Side chains at an antibody's interface with a bacterial cytoskeletal protein

Histidine is the signature residue of this site, recurring in three loops, each time followed by glycine. Our target is a polymer-forming cytoskeletal protein from Clostridium botulinum, and our binder is an antibody Fv, numbered sequentially along each chain. All structures and mutation effects here are computed, not measured.

The target: MLKGVINVIIDDKYMINESIKENIEVIKEGQLEIHGILTGDIYLKDNASLEHHGIINGSIYLYDNSKATLHGTINGDVINKGGTLEILGIVDEKVININGKTIINKDAIVGKERYIETVEL

The starting antibody, our first working design: VH: EVQLVQSGAEVKKPGESLKISCKGSGYNFTNDFMGWVRQMPGKGLEWMGIINPLSSHGRYSPSFQGQVTISADKSITTAYLQWSSLKASDTAMYYCARVDVNSETLLVRLWGQGTLVTVSS VL: DIVMTQTPLSSPVTLGQPASISCRSSQSLYNSFGLNVLSWLQQRPGQPPRLLIYEASNRASGVPDRFSGSGAGTDFTLKISRVEAEDVGVYYCMQYYDIIRTFGGGTKVEIK

Backbone model:
Amino acid sequence: MLKGVINVIIDDKYMINESIKENIEVIKEGQLEIHGILTGDIYLKDNASLEHHGIINGSIYLYDNSKATLHGTINGDVINKGGTLEILGIVDEKVININGKTIINKDAIVGKERYIETVEL
Amino acid sequence: EVQLVQSGAEVKKPGESLKISCKGSGYNFTNDFMGWVRQMPGKGLEWMGIINPLSSHGRYSPSFQGQVTISADKSITTAYLQWSSLKASDTAMYYCARVDVNSETLLVRLWGQGTLVTVSS
Amino acid sequence: DIVMTQTPLSSPVTLGQPASISCRSSQSLYNSFGLNVLSWLQQRPGQPPRLLIYEASNRASGVPDRFSGSGAGTDFTLKISRVEAEDVGVYYCMQYYDIIRTFGGGTKVEIK
Repeated sequence: MLKGVINVIIDDKYMINESIKENIEVIKEGQLEIHGILTGDIYLKDNASLEHHGIINGSIYLYDNSKATLHGTINGDVINKGGTLEILGIVDEKVININGKTIINKDAIVGKERYIETVEL
Repeated sequence: EVQLVQSGAEVKKPGESLKISCKGSGYNFTNDFMGWVRQMPGKGLEWMGIINPLSSHGRYSPSFQGQVTISADKSITTAYLQWSSLKASDTAMYYCARVDVNSETLLVRLWGQGTLVTVSS
Repeated sequence: DIVMTQTPLSSPVTLGQPASISCRSSQSLYNSFGLNVLSWLQQRPGQPPRLLIYEASNRASGVPDRFSGSGAGTDFTLKISRVEAEDVGVYYCMQYYDIIRTFGGGTKVEIK
């Protein structure tokens, strides 16, 4: 799968209960729930939201006014560019806060180190 | 060796609560999902629901939504199936099922030995 | 829900003769990776289910080669080339496309 190529655009309430290979963009206040496996990247725009309980093999990008609550596992980076991000599960790589609000729950695991505070660029 | 060991048989009366368990060992408990399956006497298999132990939120087949609670305690690698008020129609064999998570599929590879629950006046 | 339709309900078979079990899904079971995510389970009397076949045609570890699976998309078949006494039991197809699984109704294989 080519990075950055958007395969699926979601603008309503959608739930992933299967194993899929897609890059996903959520727009127009769309609401994505993940309970299965997503292999690909997620882009949250236009007040979109993500509730994650499954496995993501890829990276997540939050843009202005987006929201993500990450209970599951992310095998990739989570990059906050202006949304509200809460991490409660596992992020295998990095959590980067460029803009917006990022909260890493005390029981979350990020990379090989537990980050108490976000790293800004 | 990967194992799923379920709690012992139960004899209960209608209206009583019950929590049965499935202990997983020999694998990383939070890497995989755990399912629960009902088999009523003389009947086929019915999927009840599934949990990612990391997320603590169960997802249920429609006919079981609101009827049971699926939970997990990752610190002791144990999944649970719970009723707040048993009915005679809950008399069945209950199996836990390890859902082997990889990038492409969510295969049930291993089954517990079963827990017989008998609910009678 | 993905509906799984399994036939026959009962398959009485003379020892040493073949058995064939059919399973049909209400939607394609091809996933995004091009895999047919259909499994076959065996349940011997008094035992838990056991995985026989995954991805429509792959035998699980320790499963004799007299068991074979075939099919794609919505139509799947389990074959037992020569039924033995230990093959008595109920066989189920199960889709694992969705985390909310569904099973076929089961096929009872018995020696007549």

We begin with heavy N52I and E104D. Asn52 hydrogen-bonds to the backbone of target His53, while Glu104 bonds through its own backbone to target Ser19. The pair scores below the working design and is dropped. Asp104 keeps its bond, whereas Ile52 only rests against target His35 and His53, so the missing hydrogen bond is a likely cost.

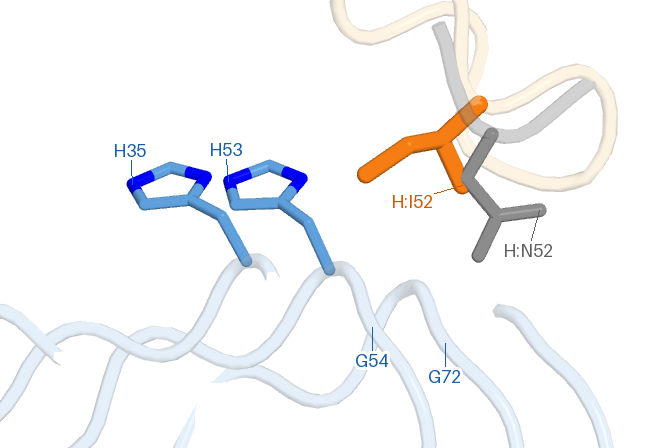
Heavy N52I near target His35 and His53, with the old side chain gray, the new one orange and the target blue. Throughout, dashed lines are the polar contacts of just the one model drawn; only those that persist from model to model count as bonds in the text.

Next come heavy N31R and S103F. Asn31 has no stable contact, and the backbone of Ser103 bonds to target Ser19. The modelled interaction gets stronger, and we keep both. Arg31 forms a salt bridge with target Asp92, while Phe103 trades the backbone bond for packing against target Thr39 and Asn57. Either the charge pairing or the added surface could help.

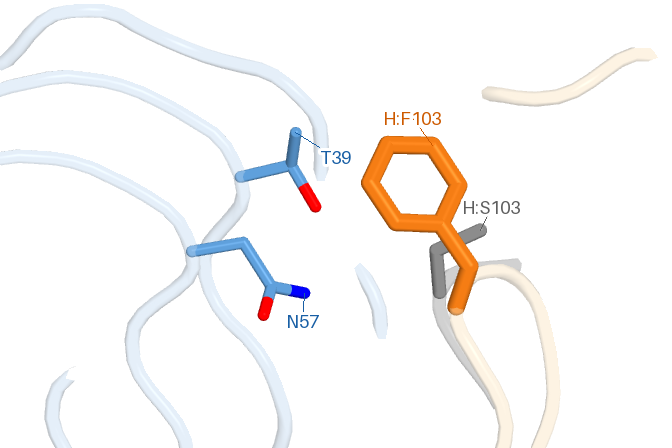
Heavy S103F beside target Thr39 and Asn57.

Now heavy F103S removes that ring from target Thr39 and Asn57, while light G34D and L35I change residues with no lasting contact. This is a predicted gain, and all three enter the working design. The restored serine only grazes the target, and neither light residue engages it. The ring seems dispensable, but the contacts do not explain the gain.

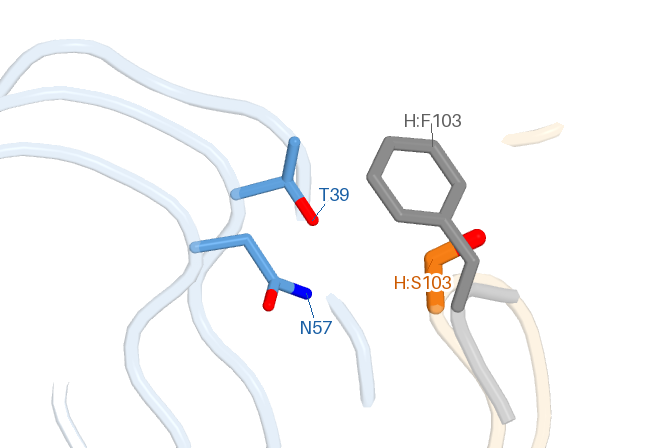
Heavy F103S beside target Thr39 and Asn57.

The following step combines heavy S55T, heavy L106E and light F33L. On the target, the serine touches His53 and His71, the leucine Ile37, and the phenylalanine Lys21 and Thr39. The variant scores far below the working design and is discarded. It cannot be placed reliably, leaving no contacts to read. A charge beside hydrophobic target Ile37 is one possible cause.

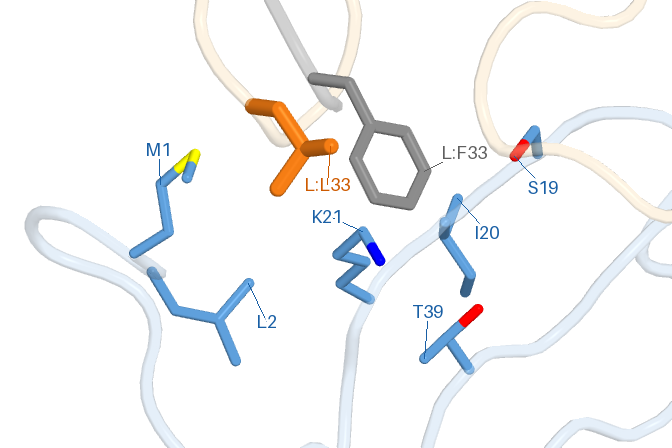
Light F33L near target Ser19, Ile20, Lys21 and Thr39.

Consider heavy L54R with E104D. Leu54 lies across target Gly72, Thr73, Gly89 and Ile90, and Glu104 has its backbone bond to target Ser19. The predicted loss is large, and neither stays. Again the binding arrangement is uncertain. Arginine may suit the leucine's largely nonpolar patch poorly, though E104D could contribute.

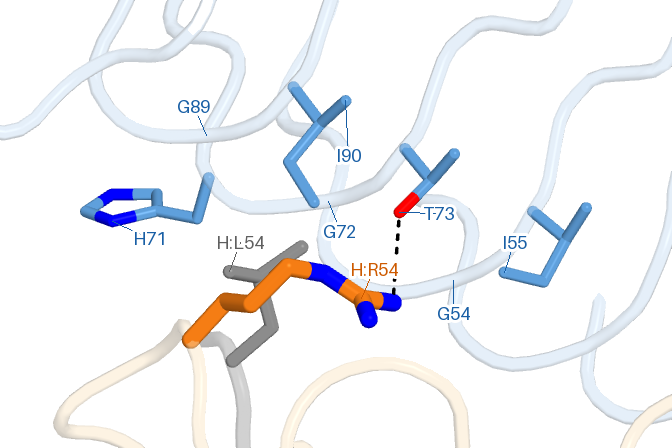
Heavy L54R near target Gly72, Thr73, Gly89 and Ile90.

Heavy L54V changes the same leucine, alongside heavy T105Y and light I99E. Thr105 brushes target Ser19 and Ile37; Ile99 touches target Asn17 and His35 and shares a backbone bond with Asn17. The modelled interaction gets much weaker, so the working design stands. Valine no longer reaches target Thr73, tyrosine remains peripheral, and glutamate keeps the backbone bond but loses its packing against target Asn17. Reduced hydrophobic contact may outweigh the hydrogen bonds gained elsewhere.

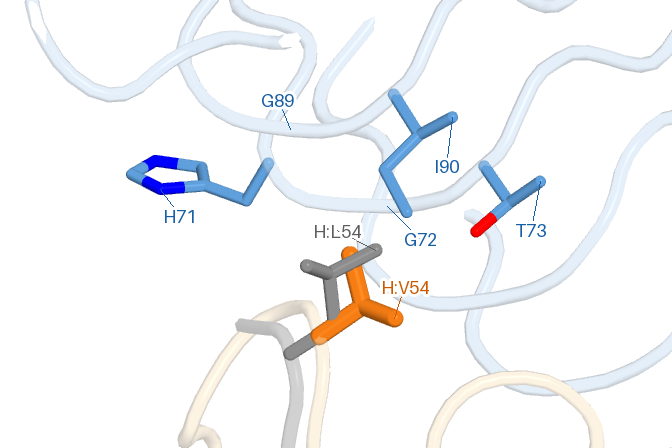
Heavy L54V near target Gly72, Thr73, Gly89 and Ile90.

We turn to heavy R31T and light N31Y. In the current model, heavy Arg31 hydrogen-bonds to target Asn75, and light Asn31 skims target Ser19. The result is a large predicted loss, and we drop both. No dependable placement emerges. Threonine lacks arginine's reach and charge, which may matter, but the bulky tyrosine could also interfere.

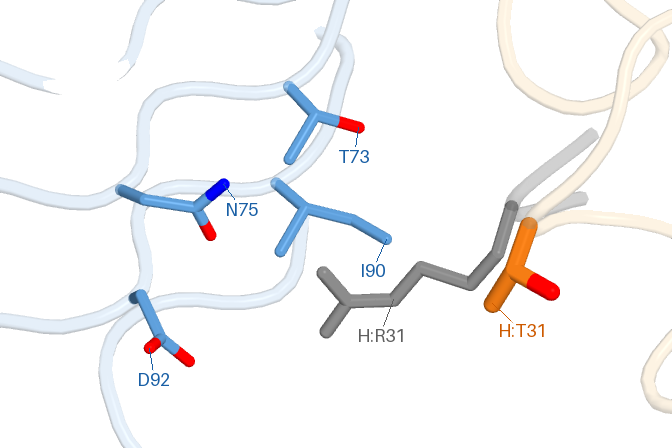
Heavy R31T, laid onto the earlier design's pose, near target Asn75, Ile90 and Asp92.

Heavy L54G removes the side chain covering the patch around target Gly72 and Ile90, and light R101M replaces a residue without stable contact. This scores below the working design and is set aside. The glycine merely brushes target His71, and the methionine stays unengaged. Leaving the patch uncovered is the likeliest explanation.

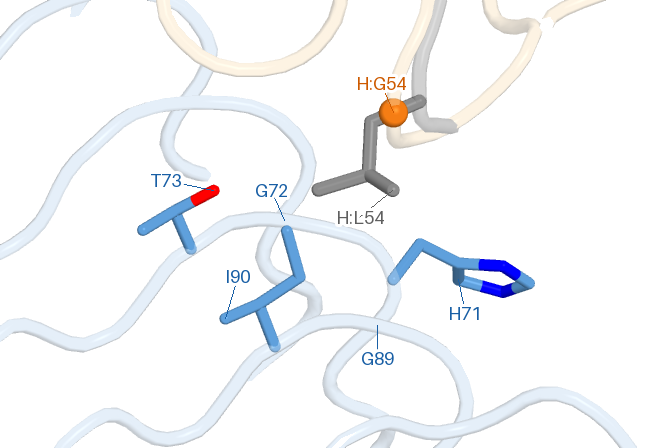
Heavy L54G near target His71, Gly72 and Ile90.

Now take heavy S56P and T105Q. Ser56 makes no lasting contact, and Thr105 grazes target Ser19 and Ile37. The pair scores above the working design and is carried forward. Pro56 settles against target His71, while Gln105 remains marginal. Heavy Ser55 gains a hydrogen bond to target His53, though it and heavy Leu54 give up some packing. Proline restricts the backbone and may steady this loop, but its effect is not isolated.

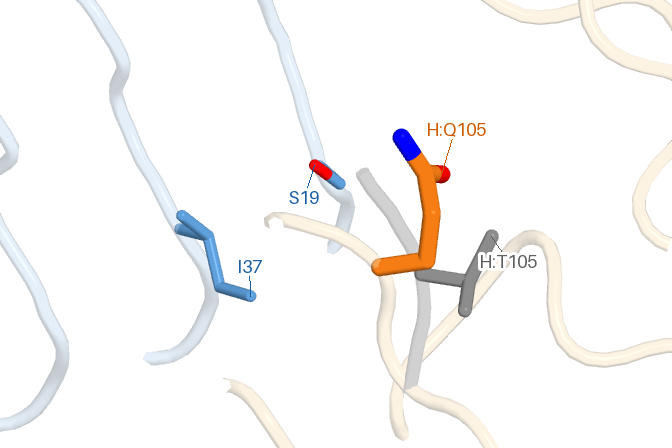
Heavy T105Q beside target Ser19 and Ile37.

Heavy F33W and L54D follow. Phe33 rests on target Gly54 and Ile55, and Leu54 now on target Gly72 and Ile90. The modelled interaction becomes much weaker, and neither is kept. Tryptophan holds the old contacts and adds target Gly36, but aspartate only skims target His71, and heavy Arg31 loses its salt bridge. A short, charged side chain probably cannot replace leucine's packing, though the larger ring may share responsibility.

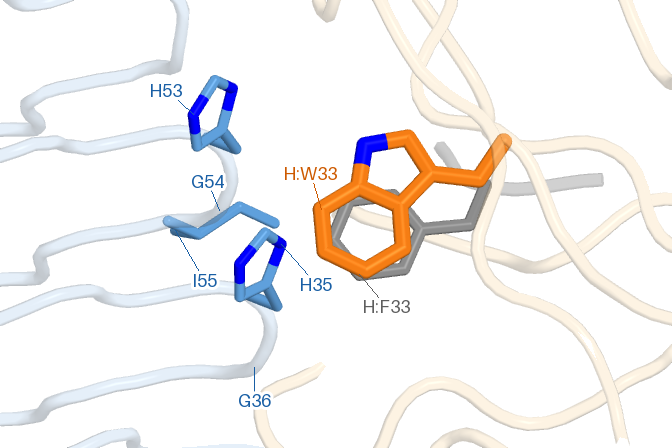
Heavy F33W near target Gly36, Gly54 and Ile55.

On the light chain, we try S32W and F33Y. Ser32 hydrogen-bonds to the backbone of target Lys21, and Phe33 spans target Ser19, Ile20, Lys21 and Thr39. We get a predicted loss and retain the working design. Tryptophan touches target Ile20 and Glu22 without that bond. Tyrosine bonds to target Thr39 but packs only against Lys21. The new contacts apparently do not repay the lost ones.

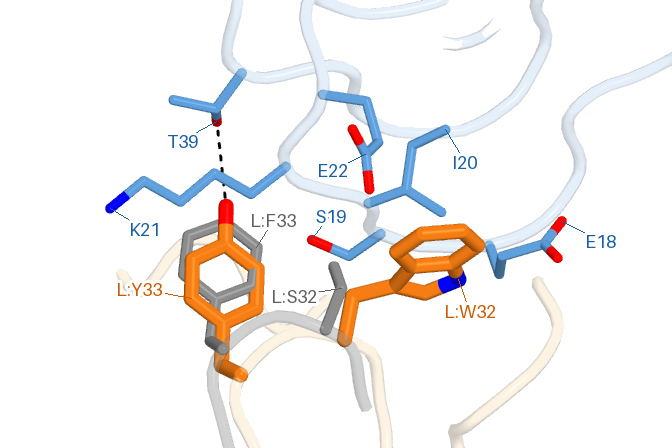
Light F33Y and S32W near target Ile20, Lys21, Glu22 and Thr39.

Light S32I replaces the same hydrogen-bonding serine, while light Y97K replaces a ring lying against target Glu18. This variant scores far below the working design and is dropped. Isoleucine touches target Ile20 and Lys21 but has no hydroxyl to bond with. Lysine meets target Glu18 without forming a salt bridge. Several heavy-chain contacts also disappear, suggesting a wider disturbance.

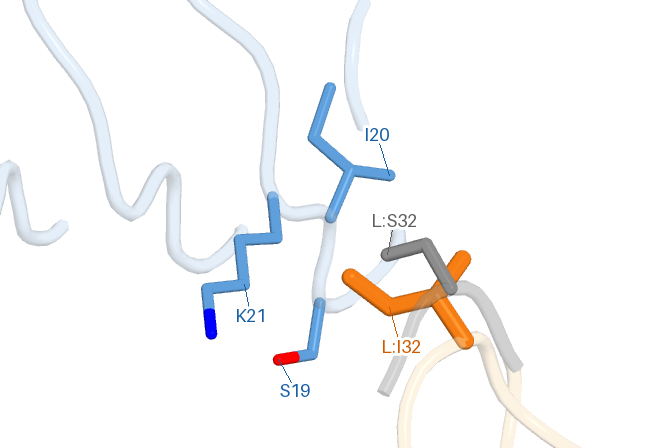
Light S32I beside target Ser19, Ile20 and Lys21.

Back on the heavy chain, we pair F33H with R59Q. Phe33 covers target Gly54 and Ile55, and Arg59 lies along target Met15 and His35. The modelled interaction weakens, and we keep neither. Histidine makes only glancing contacts, and glutamine holds target His35 but loses Met15. Both replacements are smaller, so reduced packing is a plausible cause.

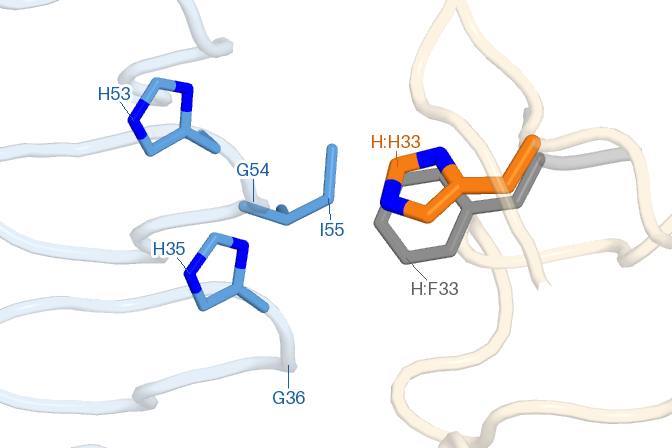
Heavy F33H near target His35, His53, Gly54 and Ile55.

Another step joins heavy L54G, P56S and L106F. On the target, the original residues touch Gly72 and Ile90, His71, and Glu18 and Ile37, respectively. A large predicted loss follows, leaving the working design unchanged. The glycine just grazes target His71, and the serine lets go of it. Phenylalanine adds target Ser19 and Gly36, which seemingly cannot offset the packing surrendered by the other two.

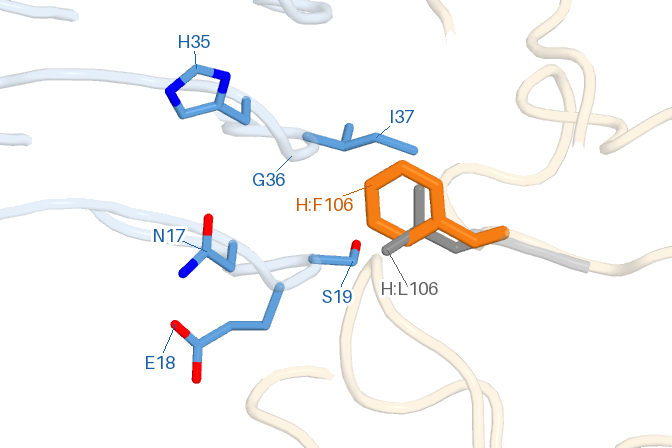
Heavy L106F near target Glu18, Ser19, Gly36 and Ile37.

The best design of the series carries heavy N31R, S56P and T105Q with light G34D and L35I. It scores far above the start, and its interface is confidently predicted.

Its sequence: VH: EVQLVQSGAEVKKPGESLKISCKGSGYNFTRDFMGWVRQMPGKGLEWMGIINPLSPHGRYSPSFQGQVTISADKSITTAYLQWSSLKASDTAMYYCARVDVNSEQLLVRLWGQGTLVTVSS VL: DIVMTQTPLSSPVTLGQPASISCRSSQSLYNSFDINVLSWLQQRPGQPPRLLIYEASNRASGVPDRFSGSGAGTDFTLKISRVEAEDVGVYYCMQYYDIIRTFGGGTKVEIK

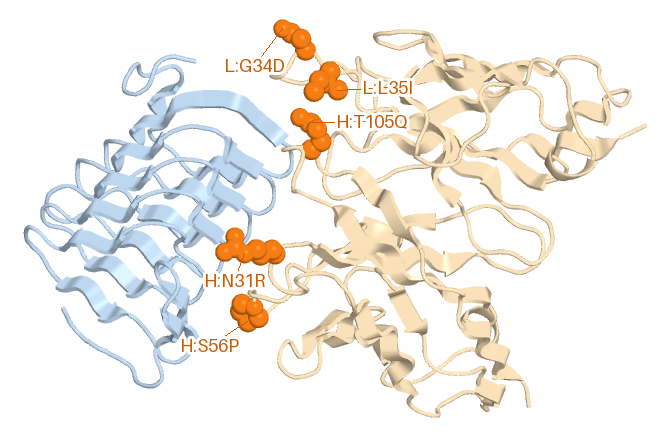
The final complex, with the target pale blue, the binder pale orange and side chains that differ from the start as orange spheres.

So what does this target want? Remembering that these mutations came in groups, the predictions favor hydrophobic cover over its glycines and isoleucines: heavy Leu54 on target Gly72 and Ile90, heavy Phe33 on target Gly54 and Ile55, and heavy Val101 and Leu106 on target Ile37. Heavy Pro56 and Arg59 and light Phe33, Tyr97 and Ile99 extend the packing.

Around it, they favor a long, positive side chain at heavy position 31 to reach target Asp92, and small hydrogen-bonding ones elsewhere: heavy Asn52 and Ser55 for target His53, and light Ser32 for the backbone of target Lys21. They argue against shrinking or charging heavy Leu54, putting acids in place of hydrophobic contacts, and trading those small polar side chains for greasy bulk.